The binder covered a surface of a bacterial MaoC-like domain-containing protein made up of a β-strand edge and the helices and loops beside it. It was an 80-residue minibinder, and each design added mutations to the parent sequence, the best found up to that point. All structures and effects described here came from a structural model and are plausible but untested predictions.

Target sequence: MENIAIGERFHRKVLVGADEARRFAAITGDENPIHSDEDFARRSRFGNLVVPGGQLISLMTGLVATHFFQPSGRIGVGLEFSCVAHRAVKAGQEVEISWEVTAVQDEPTLSGTVVTLKGLVSDGQGNTFVTAVTKTLVTDRP

Starting binder: QIEMKVEDHPDGSARIEMTLPDGPKDLLDLLKKPDDDFLKRYPAPRMTMEFDGDMDPEEKESFFGNFFFLFFKYFFFFFQ

At the start, binder residues 46–52 paired with target F81–A85 through backbone hydrogen bonds. On one side of this pairing, binder F38 and Y42 lay against target L79. On the other, the binder's third helix reached target R45, G53 and A88.

## Design 1: K32E+Y42D+D52N

Binder K32 grazed target P142, Y42 packed against target L79 and V114, and D52 hydrogen-bonded to target A85 and H86. The design was a much poorer predicted binder, with no reliable placement on the target. Replacing an aromatic ring with a carboxylate on a hydrophobic patch was a plausible cause, though Y42D was not tested alone.

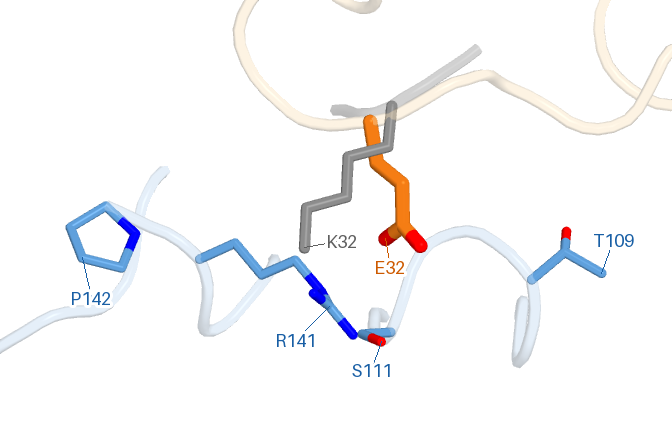
K32E near target T109, S111, R141 and P142, with the old side chain gray, the new one orange and target residues blue. In every panel, a dashed line is a polar contact in that particular model; some don't hold up in repeat predictions, and the text doesn't count them.

## Design 2: D35H+N66S+F79L

Binder D35 brushed target T109, N66 had no steady contact, and F79 rested on target G76. Predicted affinity was essentially unchanged. S66 met target F24 and T28 and hydrogen-bonded to the backbone of target G54, while H35 brushed target L110 and L79 lost contact. Small gains and losses may have cancelled.

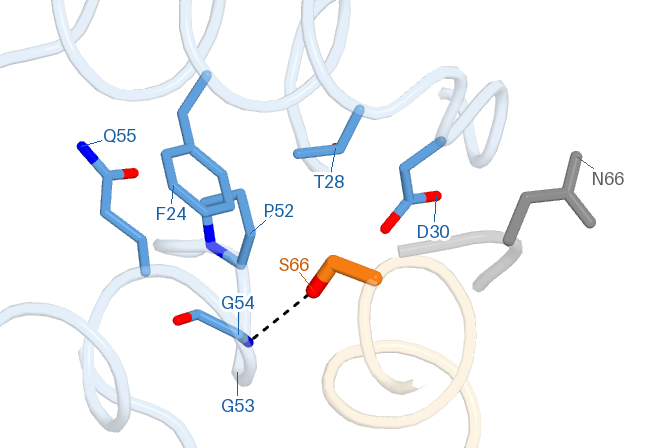
N66S among target F24, T28, D30 and G54, with the old binder laid onto the new pose.

## Design 3: E50P+E59L+F71W

Binder E50 paired with the backbone of target C83 and A85, E59 formed a salt bridge with target R45, and F71 made no lasting contact. Together the mutations were expected to reduce affinity sharply, and no dependable complex emerged. Proline lacks the amide hydrogen needed for strand pairing, and leucine cannot form a salt bridge, so either could have contributed.

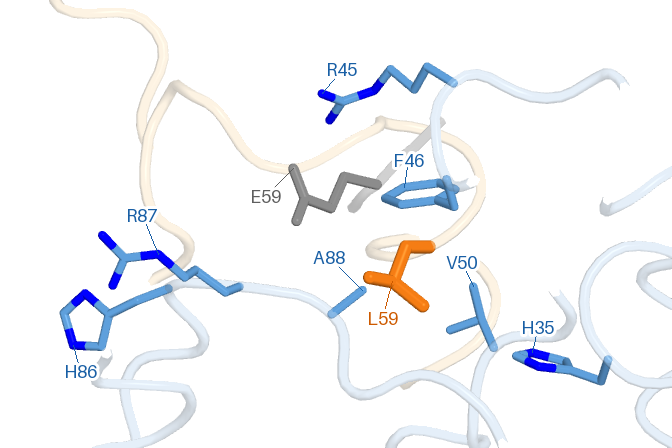
E59L near target R45, F46 and A88.

## Design 4: K32L+F76L

Binder K32 barely reached target P142, and F76 had no stable partner. This was neither a better nor a poorer predicted binder. The backbone of L32 hydrogen-bonded to target R141 and L76 stayed out of contact, suggesting that neither original side chain contributed much in this parent.

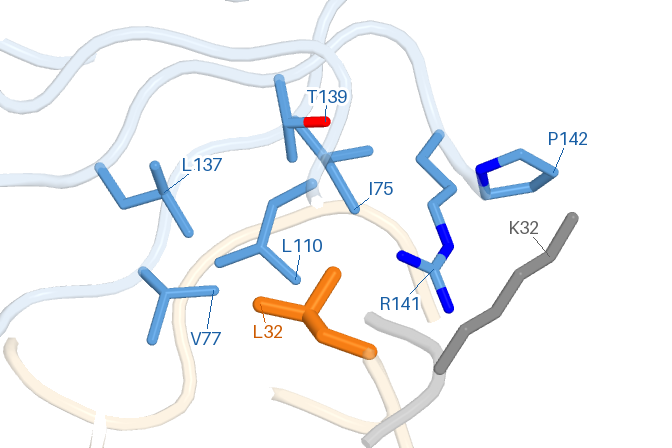
K32L near target L110, T139, R141 and P142.

## Design 5: F38E+R41G+F75L

Binder F38 packed against target L79, E107 and L110, R41 formed a salt bridge with target E107, and F75 lay on target G78. The result was a poorer predicted binder whose position was uncertain. Removing a positive charge and adding a negative one beside target E107 probably worked against it.

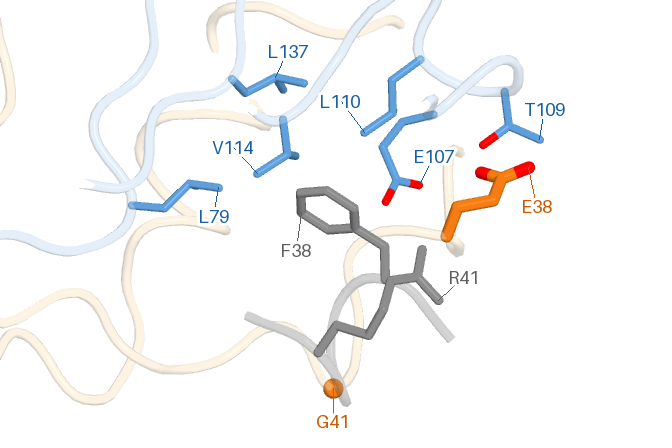
F38E and R41G near target L79, E107 and L110, with the variant laid onto the earlier design's pose.

## Design 6: F38N+A44V+F79Y

Binder F38 covered target L79, E107 and L110, A44 grazed target L79, and F79 touched target G76. Little change in affinity was expected. N38 hydrogen-bonded to target T109 and still packed on target L110, while V44 and Y79 made only glancing contacts. The ring at position 38 thus seemed dispensable, at least with a neutral replacement and binder R41 intact.

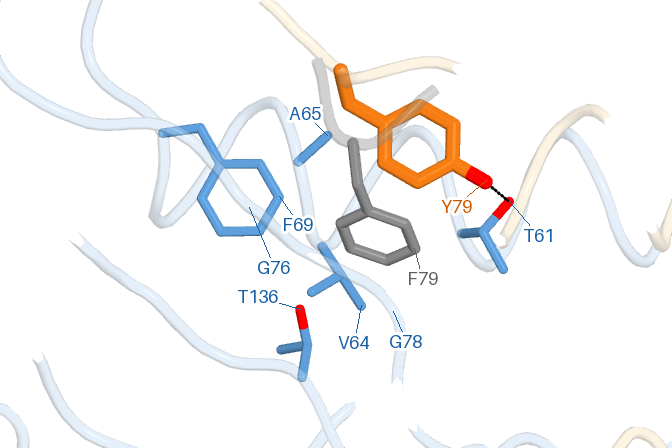
F79Y near target A65, F69 and G76.

## Design 7: M49S+E58M+F78A

Binder M49 packed against target I57 and C83, E58 skimmed target R45 and F46, and F78 had no steady contact. These changes were expected to reduce affinity greatly and left no credible binding mode. M49S was a likely contributor, because a short polar serine cannot replace methionine's hydrophobic packing beside the paired strands.

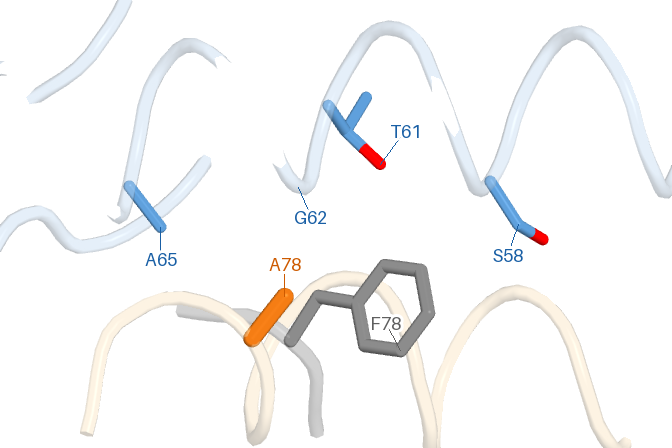
F78A near target S58, T61, G62 and A65.

## Design 8: E50D+F75T

Binder E50 bonded to the backbone of target C83 and A85 and packed on target V84, while F75 rested on target G78. Predicted binding stayed about level. D50 kept those contacts, consistent with the backbone mattering more than side-chain length here. T75 only skimmed target V77 and G78, but neighbouring binder Y74 gained hydrogen bonds to the backbone of target E80 and K135.

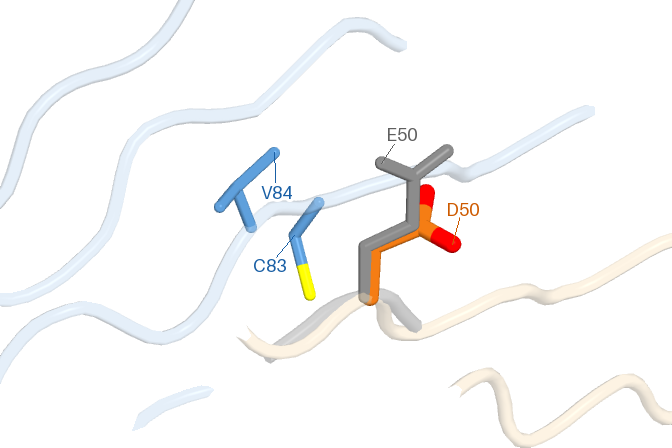
E50D beside target C83 and V84.

## Design 9: D52P+D56S+F75H

Binder D52 hydrogen-bonded to target A85 and H86, D56 formed a salt bridge with target R45, and F75 packed on target G78. The combination was expected to enhance affinity and became the parent sequence.

P52 and S56 touched the target only lightly, and H75 had no steady contact. Elsewhere, binder K32 gained packing on target L110, M49 on target A85, and F67 on target F24. Proline may have stiffened the loop following the strand, but the mutated residues' own contacts did not explain the gain.

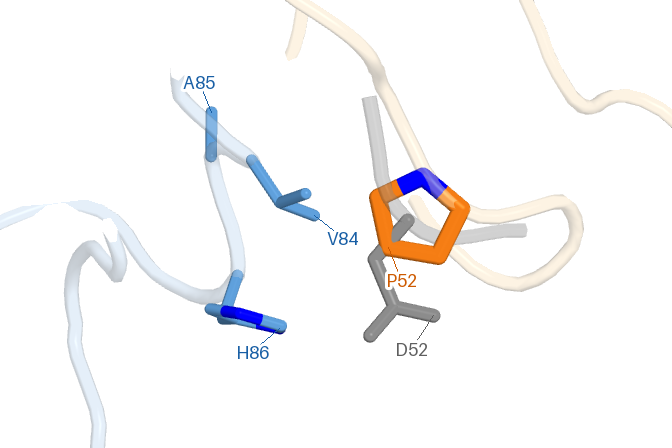
D52P beside target V84, A85 and H86.

## Design 10: E58L+F68E+F76Y

In the new parent, binder E58 formed a salt bridge with target R45, F68 brushed target I57, and F76 packed on target T61, G78, E80 and F81. The design was a comparable predicted binder. L58 packed against target I34, F40 and F46, while E68 and Y76 had no steady contacts. The added hydrophobic packing may have offset the lost salt bridge and the looser fourth helix.

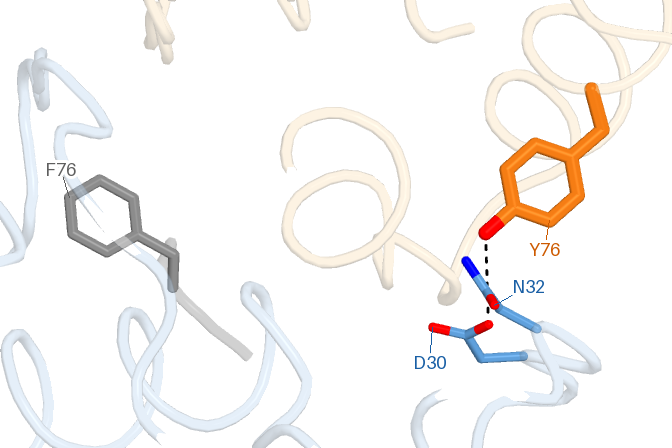
F76Y with target D30 and N32, the old binder laid onto the new pose.

## Design 11: E58Q+E61R+L70E

Binder E58 paired with target R45 and packed on target F46, while E61 grazed target N32 and L70 grazed target T28. A far poorer predicted binder resulted. Q58 and R61 made only faint contacts, E70 made none, and binder K32 lost its hold on target L110 and T139. Since design 10 had tolerated losing the same salt bridge, the new charges at 61 and 70, or the lack of compensating packing at 58, were likelier causes.

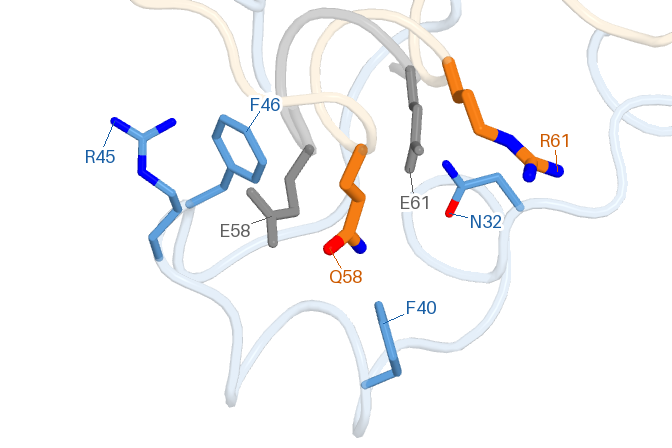
E58Q and E61R near target N32, F40, R45 and F46.

## Design 12: P45L+T48V+F63W

Binder P45 barely met target G78 and L79, and T48 paired with target F81 and C83. Binder F63 sat among target G53, A85, R87, A88 and V130. This design was a better predicted binder and replaced the parent sequence.

L45 packed on target L79, V48 preserved the strand pairing, and W63 kept the phenylalanine's contacts while also reaching target L56. The larger ring plausibly filled the pocket more fully, and leucine and valine both suit a strand, but the three effects could not be separated.

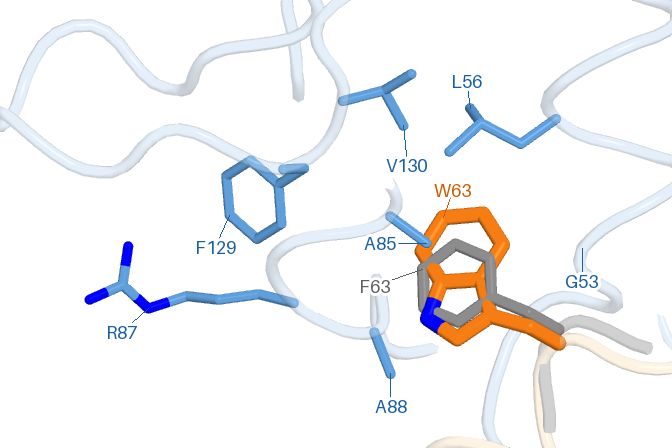
F63W among target G53, L56, A85, R87, A88 and V130.

## Design 13: D35F+N66S

Binder D35 now hydrogen-bonded to target T109, and N66 lightly touched target T28. The pair was expected to reduce affinity. F35 lost the hydrogen bond and only brushed target L110, while S66 made the same contacts as in design 2. Because N66S had been tolerated there, suspicion fell mainly on D35F.

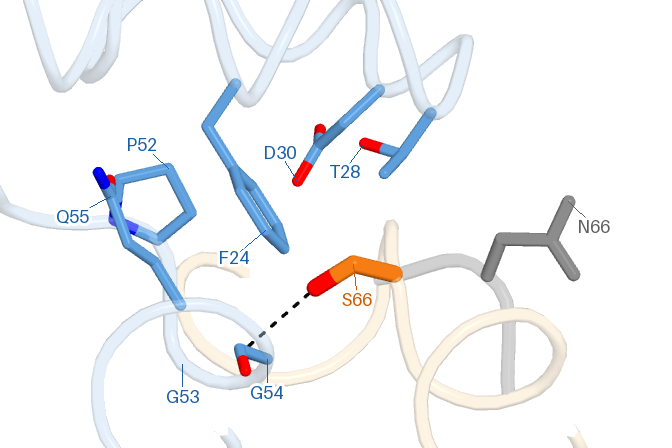
N66S near target F24, T28, D30 and G54.

## Design 14: D35F+R41K+F67L

Binder D35 bonded to target T109, R41 paired with target E107, and F67 lacked a steady partner. The model rated this a poorer predicted binder. K41 retained the salt bridge and L67 grazed target G54, but F35 found no lasting contact. Trading a polar contact for an unused hydrophobic ring again offered a possible explanation.

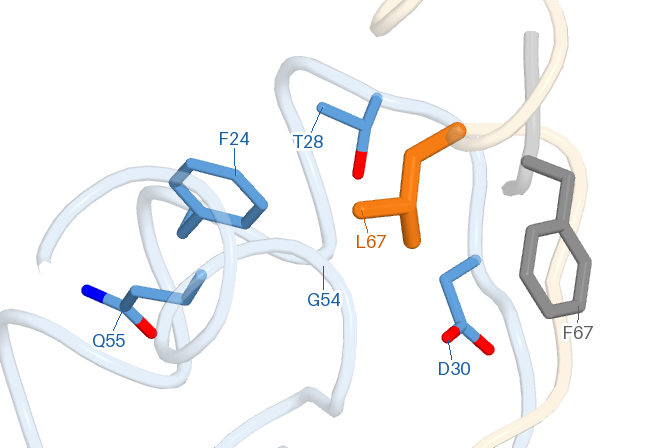
F67L near target F24, T28 and G54, with the old binder laid onto the new pose.

## Design 15: R41Y+W63L

Binder R41 formed the salt bridge to target E107, and W63 occupied the pocket between target G53, L56, A85, R87, A88 and V130. A large drop in affinity was expected. Y41 made no steady contact, L63 reached only target G53, and binder F38 came away from target E107. Losing the charge pair and underfilling the pocket probably weakened both ends of the interface.

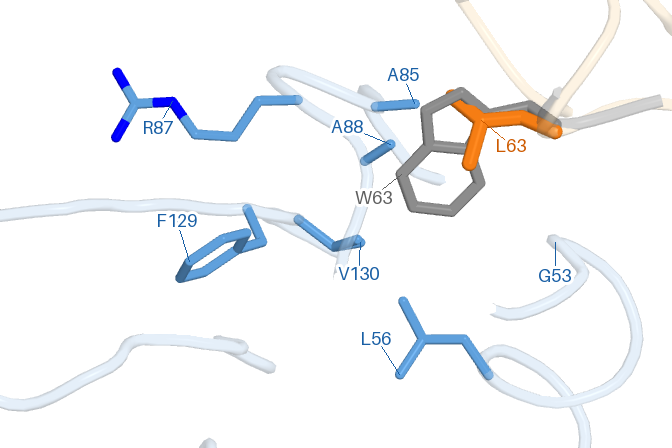
W63L among target G53, L56, A85, R87, A88 and V130.

## Design 16: E61D+L70A

Binder E61 barely touched target N32, and L70 had no consistent contact. Shortening both side chains gave a better predicted binder, which was carried forward as the parent sequence.

D61 still only grazed target N32, but A70 packed on target I57. Binder M47 also reached target I57, and binder N66 gained packing on target F24 and a hydrogen bond to target D30. The small alanine may have let the fourth helix settle closer, although it was not tested without E61D.

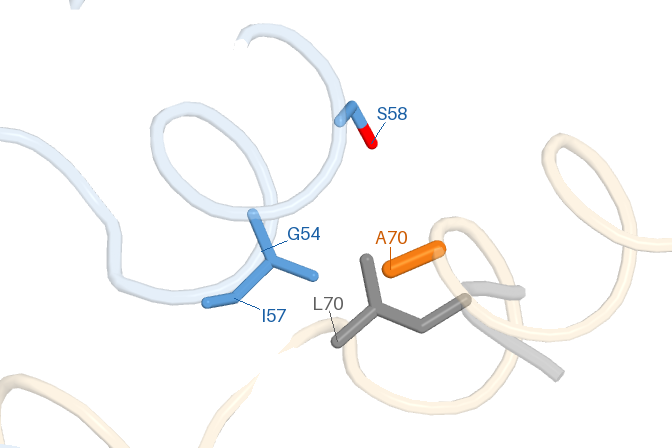
L70A beside target G54, I57 and S58.

## Design 17: D35F+R41K+K60R

Binder D35 packed on target T109 and L110, close to the like charge of target E107. Binder R41 paired with that glutamate, and K60 had no steady contact. The mutations were expected to reduce affinity substantially. K41 kept the salt bridge, while neither F35 nor R60 engaged the target. Any relief of charge repulsion apparently failed to repay the lost packing, though the contacts did not explain so large a drop.

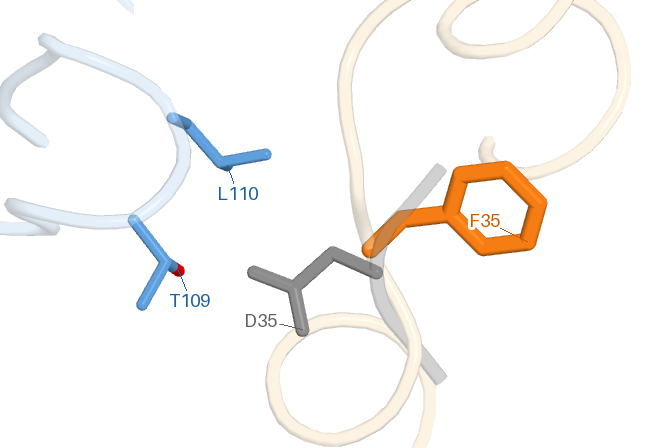
D35F near target T109 and L110.

## Design 18: P34K+S62A+N66S

Binder P34 skimmed target T109, and the backbone of S62 bonded to target H35. Binder N66 packed on target F24, T28 and G54 and hydrogen-bonded to target D30. Predicted affinity hardly moved, so the parent sequence stayed. K34 remained peripheral, while A62 kept its backbone bond and added another to target G53. S66 held only a hydrogen bond to the backbone of target G54, so the new bonds may have balanced the lost packing.

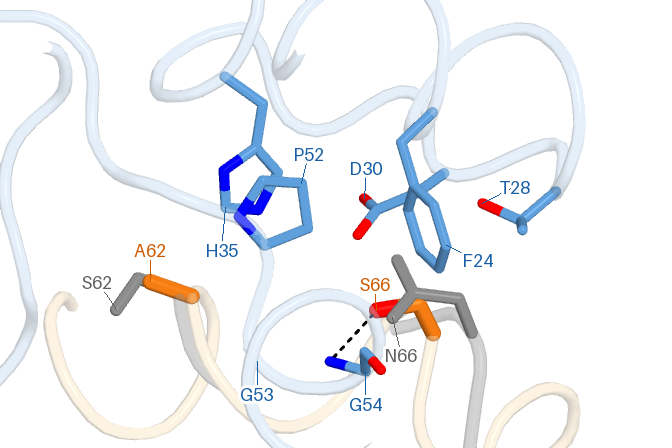
N66S and S62A near target F24, T28, D30, H35, G53 and G54.

## The resulting binder

Design 16 was the best overall, a far better predicted binder than the start, with a confidently modelled interface. It carried P45L+T48V+D52P+D56S+E61D+F63W+L70A+F75H.

Final binder: QIEMKVEDHPDGSARIEMTLPDGPKDLLDLLKKPDDDFLKRYPALRMVMEFPGDMSPEEKDSWFGNFFFAFFKYHFFFFQ

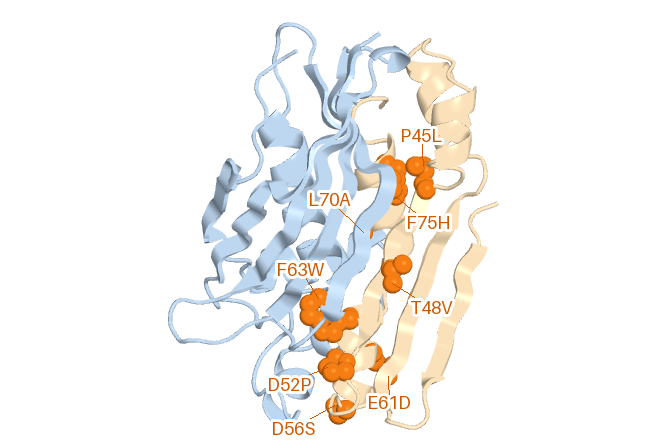
The final complex, with the target pale blue, the binder pale orange and side chains that differ from the start as orange spheres.

## What the predictions favored

The predictions favored a binder strand at positions 46–50 paired with target L79–A85, with hydrophobic M47 and M49 against target I57, F81 and C83. On one flank, they favored a large aromatic at binder position 63, in the pocket between target L56, A85, A88 and V130. On the other, they favored Y42 and L45 over target L79, with a positive residue at 41 facing target E107. Arginine was the safer choice there, since lysine appeared only alongside D35F.

A small residue at binder position 70 suited target I57. In the final model, the rest of that helix and its tail added aromatic packing, with F69 on target F24 and T28, Y74 on target T61 and F81, and F78 on target A65 and F69.

Changes to avoid, mostly inferred from combined mutations, were proline at binder position 50, serine at 49, a smaller aliphatic residue at 63, phenylalanine at 35, loss of the positive charge at 41, and acidic residues at 38, 42 or 70.